Biochemist: The target is a putative endonuclease from Alphaproteobacteria: MEEQAFVYIMASGFNGTIYLGSTLNLAKRVWEHRNAVVAGFTKKYDCKLLVWYELAGSWEAARQRELHMKEWKRDWKLREINGFNPSWDDLYDRIALP

The starting antibody Fv is: VH: EVQLQQSGPVLVKPGASVKISCKASGYTFTDYSIHWVRQSNGKSLEWIGRISTVSLYTSYKHNFKDKASLTVDKSSSTAYMELHSLTSEDSAVYYCARDGDFYWGQGTTLTVSS VL: QAVVTQESALTTSPGETVTLTCRSSTGAGIGLANVNWVQEKPDHLFTGLIAGTRKRTPGVPARFSGSLIGDKAALTITGAQTEDEAIYFCALYLGSFMVFGGGTKLTVL

Folding the sequences together gives this model.
């Protein structure tokens, strides 16, 4: 359990533009998105809210899950968010706790 | 009004399989996943697994991976859990619960008796 | 393999404010979870109270509220009523799976 792999969704706001990604370090990767440290989709569309995440059993599992979910319709991804986080709260402070 | 109506109580012998149903009404079935949970006498709740009603993706607690199989029938708005190779330790009340606002079914009592 | 810890029992009186807590005992804390709360009354009657840590399920009385306090999730009943005597479970939504706490028996005297 020393390494955790995640699939996650960033959003620009409630029902806003969404970005799907995977990472081995959720807190750091989300921090990078929130602070617009790198060029890309989330900086361009202001996707700074972490609205959904899923722990995967391995890096390979997270990558496969991300690839499958990238083929999903937007509505399917919104359903995952609505089930997990019905208020679309920014979850960053929960994962960044010491 | 959201309702999850489960199938009735079941009495089976050890080694059997059983299929429990959970019929949803009052909302669009494919909008939310279905969770399955059990409560044994004198024990807390155990989460068994979850099925996405749109993508059909399933997740199981590791000790239930070989015990339970989750499916759905979108046309009848019904989720199913099949339990395999039953033992007396599987005697419990089994519940379905909807993702999101966490609505619960009424429970299905399973008794495994030799 | 998170273990979720709740108080085993709490006693309150009608009109009092009581707070039930829920946390992971693996050191991960609530920081990787979202939390649902459910009430169990006699005859195996389960009612969802709170989803997504703080969203009250439609029809649930306003005296029930959910929050995060430090590394704990909390269910607060503001002005407890005798009918609130029940067992309360939290469920931590840990990515693709969920883990229930052992439940808190609330007695209202």
């Amino acid at each position: 359990m020393e390494e955790q792999a995640f699939v996650y969704i960033m959003a620009s706001g409630f029902n806003g533009t969404i970005y799907l990604g995977s990472t081995l370090n959720l807190a750091k990767r989300v921090w990078e998105h929130r602070n617009a440290v790198v060029a890309g989709f989330t900086k361009k569309y202001d996707c700074k809210l972490l609205v959904w995440y899923e722990l995967a059993g391995s890096w390979e599992a997270a990558r496969q899950r991300e690839l499958h979910m990238k083929e999903w319709k937007r509505d399917w991804k919104l359903r995952e968010i609505n089930g997990f986080n019905p208020s679309w709260d920014d979850l960053y402070d929960r994962i960044a706790l010491p | 009004e959201v309702q999850l109506q489960q199938s009735g109580p079941v009495l089976v012998k050890p080694g059997a399989s059983v299929k429990i149903s959970c019929k949803a009404s009052g909302y669009t079935f494919t909008d939310y996943s279905i969770h399955w949970v059990r409560q044994s006498n004198g024990k807390s709740l155990e989460w068994i697994g979850r099925i996405s009603t749109v993508s059909l993706y399933t997740s199981y607690k590791h000790n239930f991976k070989d015990k339970a199989s989750l499916t759905v029938d979108k046309s009848s708005s019904t989720a199913y859990m099949e339990l395999h190779s039953l033992t007396s330790e599987d005697s419990a009340v089994y519940y379905c619960a909807r993702d999101g606002d966490f609505y619960w079914g009424q429970g299905t009592t399973l008794t495994v008796s030799s | 393999q998170a273990v979720v810890t709740q108080e085993s029992a709490l006693t309150t009186s009608p009109g009092e404010t009581v707070t039930l807590t829920c946390r992971s005992s693996t050191g991960a804390g609530i920081g990787l979870a979202n939390v649902n709360w459910v009430q169990e009354k006699p005859d195996h009657l389960f009612t969802g109270l709170i989803a997504g840590t703080r969203k009250r399920t439609p029809g649930v009385p306003a005296r029930f509220s959910g929050s995060l306090i430090g590394d704990k999730a909390a269910l607060t009943i503001t002005g407890a009523q005798t009918e609130d005597e029940a067992i309360y479970f939290c469920a931590l939504y840990l990515g693709s799976f969920m883990v229930f706490g052992g439940g808190t028996k609330l007695t209202v005297l």

Structural biologist: All structures and binding changes here are computed, not measured, with each variant judged by a score for its predicted interface.

Biochemist: Numbering each chain sequentially, what comes of heavy serine 52 to alanine, light glycine 29 to lysine and light alanine 33 to phenylalanine?

Structural biologist: The variant is predicted to bind more tightly and becomes the baseline. Unlike the glycine, light Lys29 reaches target Leu97 and Pro98, hydrogen bonding to the former's backbone. Light Phe33 gains a backbone hydrogen bond with target Arg94, while heavy 52 still only grazes target Glu80. The light loop may explain the gain, but no replacement is isolated.

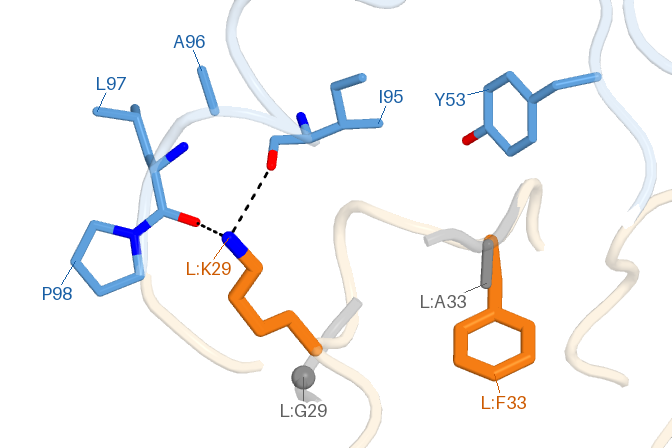
Light glycine 29 to lysine and alanine 33 to phenylalanine near target Tyr53, Leu97 and Pro98, with old side chains gray, new ones orange and target residues blue. Throughout, dashed lines are the polar contacts of just the one model drawn; the text counts only contacts that most of the models share.

Biochemist: What about heavy valine 54 to leucine, light leucine 32 to phenylalanine and light serine 96 to tyrosine?

Structural biologist: That is inferior by the score, so the baseline stays. Heavy Leu54 adds contact with target Asp75, light Phe32 shifts its packing from target Tyr53 to Ile95, and light Tyr96 stays against target Glu54. The larger side chains may fit less comfortably.

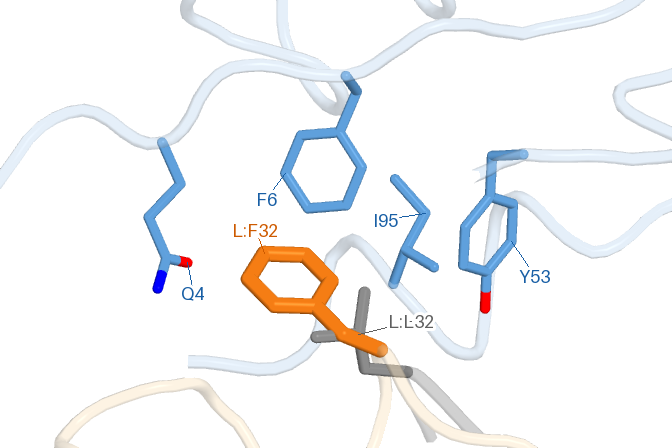
Light leucine 32 to phenylalanine beside target Phe6, Tyr53 and Ile95.

Biochemist: And heavy serine 55 to glycine alone?

Structural biologist: It is superior by the score and carries forward. The serine's packing against target Trp72 and Trp76 fades, and heavy Asp31 loses its salt bridge to target Arg79, but heavy Val54 gains a backbone hydrogen bond to that arginine. Glycine's flexibility probably lets the loop settle differently.

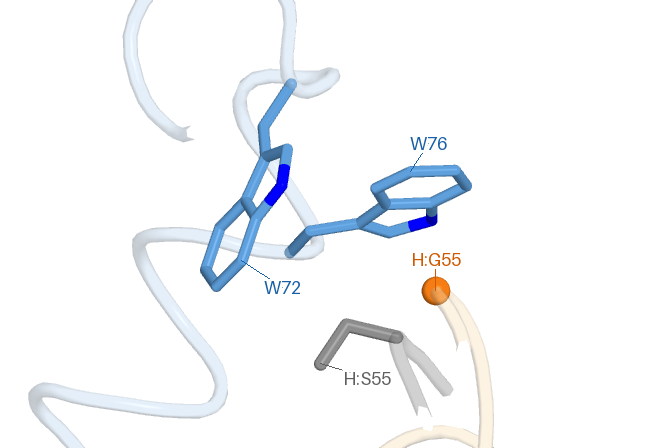
Heavy serine 55 to glycine beside target Trp72 and Trp76.

Biochemist: How do heavy serine 33 to aspartate, heavy glycine 55 to serine and light serine 96 to alanine fare?

Structural biologist: Predicted binding is far weaker, and the antibody cannot be placed reliably. In the baseline, heavy Ser33 lies near target Glu80, which might repel an aspartate. Light Ser96 hydrogen bonds to the backbone of target Leu55, which an alanine side chain cannot do.

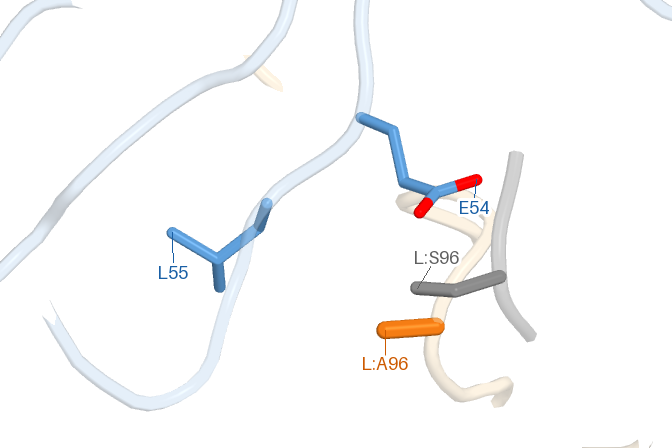
Light serine 96 to alanine near target Glu54 and Leu55.

Biochemist: Suppose the heavy chain takes tyrosine 32 to aspartate, valine 54 to leucine and glycine 55 to serine.

Structural biologist: The result is far inferior by the score, with no dependable binding geometry. It removes the ring resting on target Asn82 and alters the loop beside target Trp76. Earlier designs dock with heavy Ser55, so that reversal alone seems an insufficient explanation.

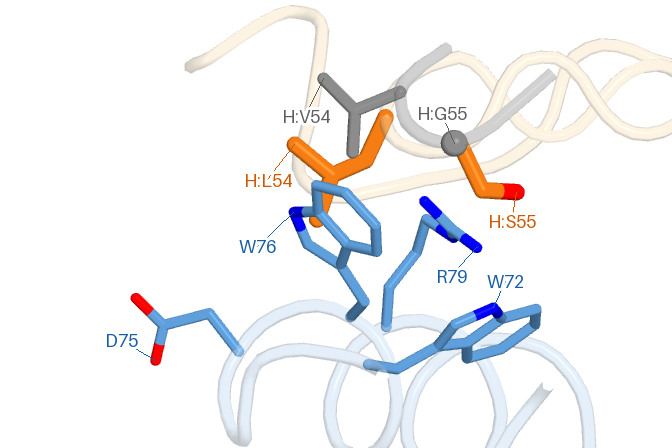
Heavy valine 54 to leucine and glycine 55 to serine, overlaid on the baseline pose near target Trp72, Trp76 and Arg79.

Biochemist: What follows from heavy aspartate 99 to asparagine, light lysine 29 to glycine and light tyrosine 93 to tryptophan?

Structural biologist: This design is predicted to bind much more weakly. Light 29 gives up its hydrogen bonds to the target's tail, although heavy Asn99 and light Trp93 still meet target Gly83 and Phe84, respectively. Light Thr53 and Arg54 also lose their bonds to target Arg94 and Asp89, suggesting a wider disturbance.

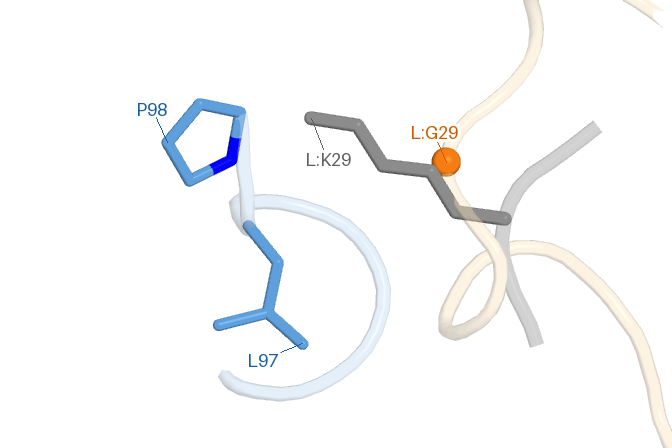
Light lysine 29 to glycine beside target Leu97 and Pro98.

Biochemist: And heavy valine 54 to methionine, with light glycine 31 to glutamate and light asparagine 34 to glutamate?

Structural biologist: By the score, it is far inferior. Light Glu34 forms a salt bridge with target Arg94 but lacks the asparagine's hydrogen bond to the backbone of target Phe84. Light Glu31 lies against Arg94, and heavy Met54 loses the backbone bond to target Arg79. The new charge pairing apparently cannot offset the losses.

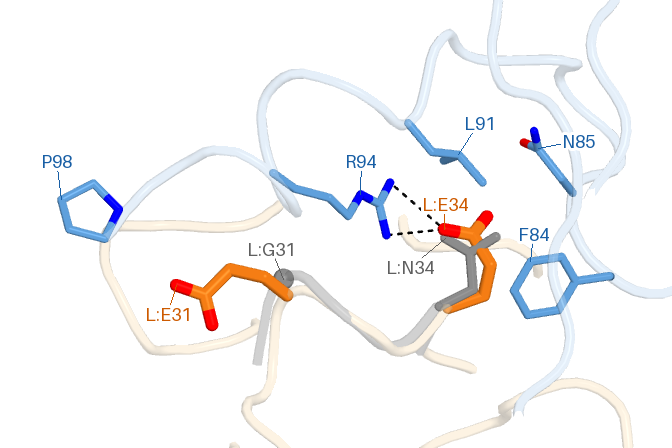
Light asparagine 34 to glutamate and glycine 31 to glutamate near target Phe84, Asn85 and Arg94.

Biochemist: What of heavy tyrosine 32 to aspartate, heavy glycine 100 to alanine and light arginine 54 to serine?

Structural biologist: Much weaker binding is predicted, and the docking is uncertain. Baseline heavy Gly100 bonds backbone to backbone with target Gly83, where a methyl group might intrude. The ring against target Asn82 and the charge paired with target Asp89 go too, so the cause is unresolved.

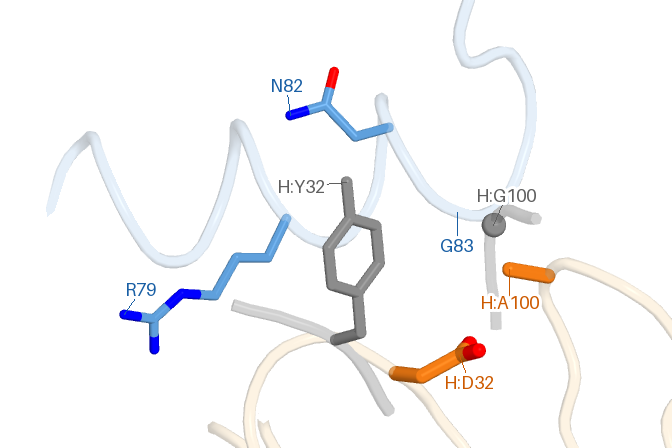
Heavy tyrosine 32 to aspartate and glycine 100 to alanine near target Asn82 and Gly83.

Biochemist: How about heavy tyrosine 32 to glutamine, light leucine 32 to methionine and light asparagine 34 to aspartate?

Structural biologist: That combination is far inferior by the score and yields no trustworthy complex. The original residues engage target Asn82, Phe6, Tyr53, Phe84 and Arg94, so several patches may suffer together.

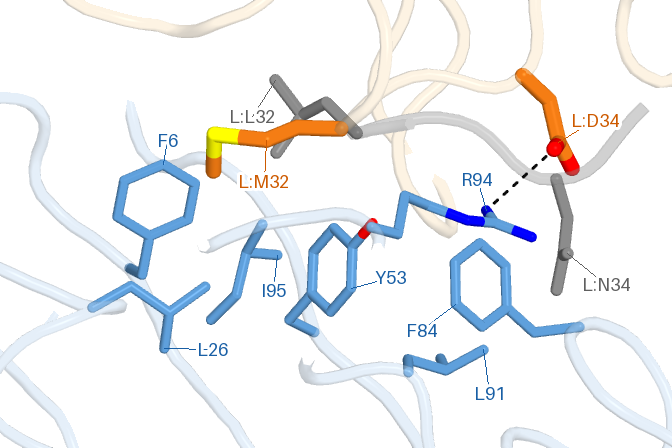
Light leucine 32 to methionine and asparagine 34 to aspartate among target Phe6, Tyr53, Phe84 and Arg94.

Biochemist: What does light alanine 28 to isoleucine do?

Structural biologist: The antibody is predicted to bind far more weakly. The alanine has no consistent target contact, and isoleucine merely brushes target Gln4 and Leu55. The contacts don't explain the drop, though a branched side chain might distort the loop.

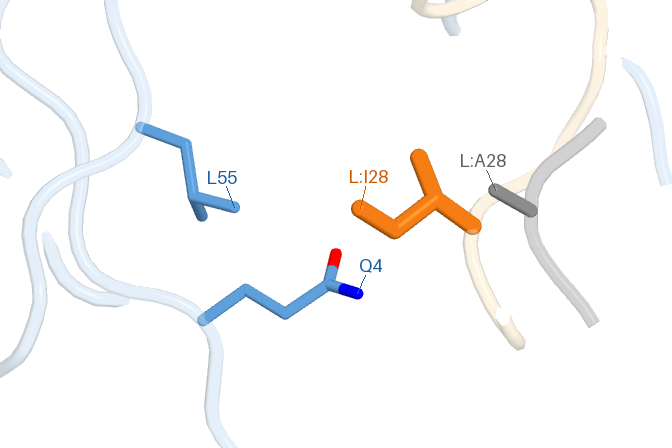
Light alanine 28 to isoleucine near target Gln4 and Leu55.

Biochemist: And a round with heavy tyrosine 32 to methionine, light glycine 95 to arginine and light phenylalanine 97 to tryptophan?

Structural biologist: It comes out far inferior by the score. Light Arg95 gains packing and a salt bridge to target Glu80, but heavy Met32 loses target Asn82, and light Trp97 makes no lasting contact. Every variant replacing heavy Tyr32 falls sharply, suggesting its ring matters, although other replacements always accompany it.

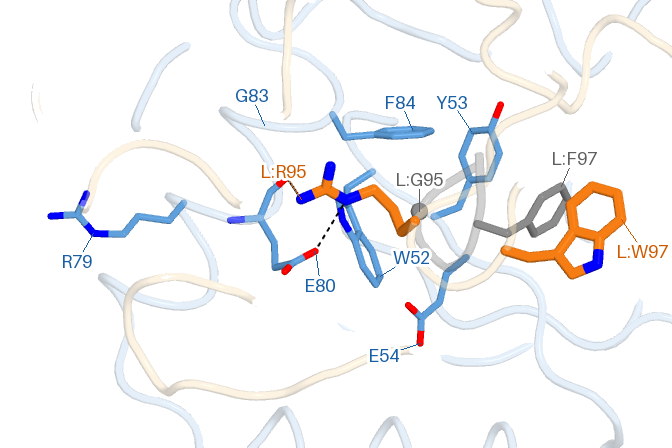
Light glycine 95 to arginine and phenylalanine 97 to tryptophan near target Trp52, Glu54, Glu80 and Phe84.

Biochemist: What about heavy serine 33 to alanine, heavy threonine 58 to isoleucine and light asparagine 34 to serine?

Structural biologist: Tighter binding is predicted, and all three join the baseline. Light Ser34 keeps the packing and hydrogen bond with target Phe84 while releasing target Arg94. Heavy Ala33 and Ile58 make little or no contact, but nearby heavy Ala52 and Tyr57 now rest against target Arg79 and Trp72, respectively. The benefit may be indirect and cannot be assigned to one replacement.

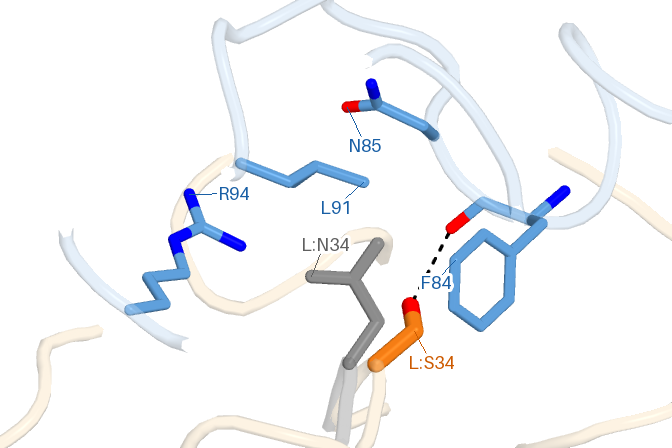
Light asparagine 34 to serine beside target Phe84 and Arg94.

Biochemist: How does light arginine 54 to glutamine compare?

Structural biologist: It is about level by the score, so arginine stays. A hydrogen bond to target Asp89 replaces the salt bridge, and a positive charge near target Arg94 disappears. Those effects may cancel.

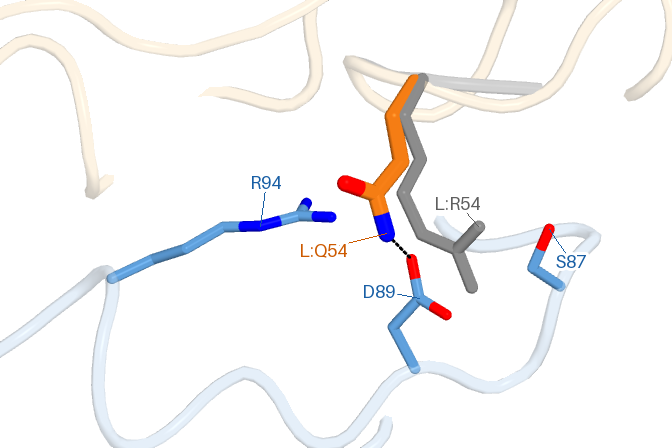
Light arginine 54 to glutamine near target Asp89 and Arg94.

Biochemist: And light lysine 29 to glycine by itself?

Structural biologist: Predicted binding is essentially unchanged, and the baseline keeps lysine. By now it only skims the target's tail, as glycine does. It appears dispensable here, though it may matter more in earlier baselines.

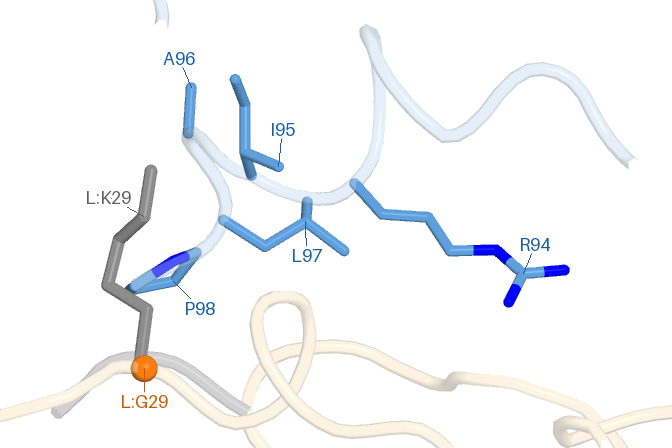
Light lysine 29 to glycine alongside target Arg94 through Pro98.

Biochemist: What happens with heavy aspartate 31 to glutamine?

Structural biologist: The two are comparable by the score, so aspartate remains. Either residue scarcely reaches target Arg79, leaving no salt bridge to lose.

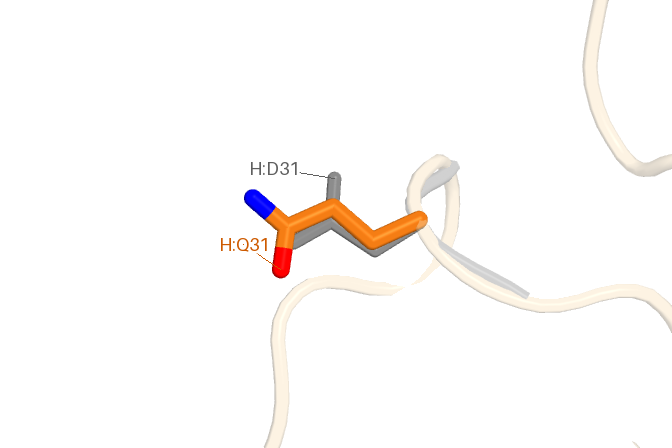
Heavy aspartate 31 to glutamine, with no target residue close enough to show.

Biochemist: Which design is best overall?

Structural biologist: The baseline from round twelve, which also carries the replacements from rounds one and three. It is predicted to bind far more tightly than the start, with a confidently modelled interface: VH: EVQLQQSGPVLVKPGASVKISCKASGYTFTDYAIHWVRQSNGKSLEWIGRIATVGLYISYKHNFKDKASLTVDKSSSTAYMELHSLTSEDSAVYYCARDGDFYWGQGTTLTVSS VL: QAVVTQESALTTSPGETVTLTCRSSTGAKIGLFSVNWVQEKPDHLFTGLIAGTRKRTPGVPARFSGSLIGDKAALTITGAQTEDEAIYFCALYLGSFMVFGGGTKLTVL

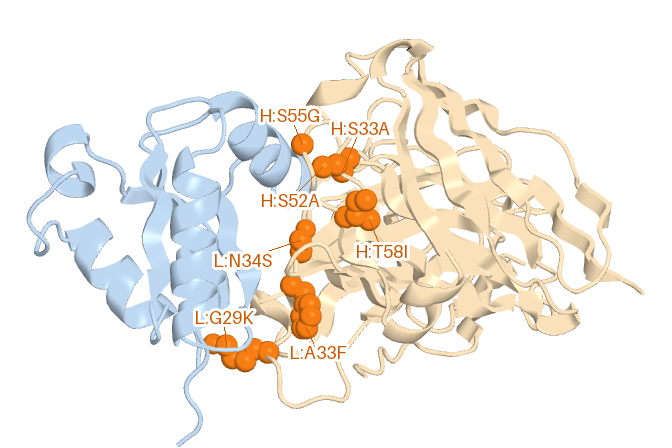
The final complex, with the target pale blue, the antibody pale orange and side chains differing from the start as orange spheres.

Biochemist: So what does this target want from a binder?

Structural biologist: The predictions favor a close fit around target Asn82, Gly83 and Phe84: aromatic rings at heavy 32 and light 93, glycine at heavy 100, and a small, neutral hydrogen bonding residue at light 34. Along the target helix bearing Trp76, Arg79 and Glu80, they favor compact heavy Ala52 and Val54, flexible heavy Gly55, aromatic heavy Tyr57 and a salt bridge from heavy Arg50. Light Leu32 and Leu94 supply hydrophobic packing near target Ile95 and Tyr53, while light Thr53 hydrogen bonds to target Arg94. Of these preferences, only heavy Gly55 is isolated as a gain.

Charge appears optional at heavy 31, light 29 and light 54. The predictions disfavor isoleucine at light 28 and, less certainly because the replacements come in groups, acidic residues at light 34, loss of heavy Tyr32 and extra bulk at heavy 54.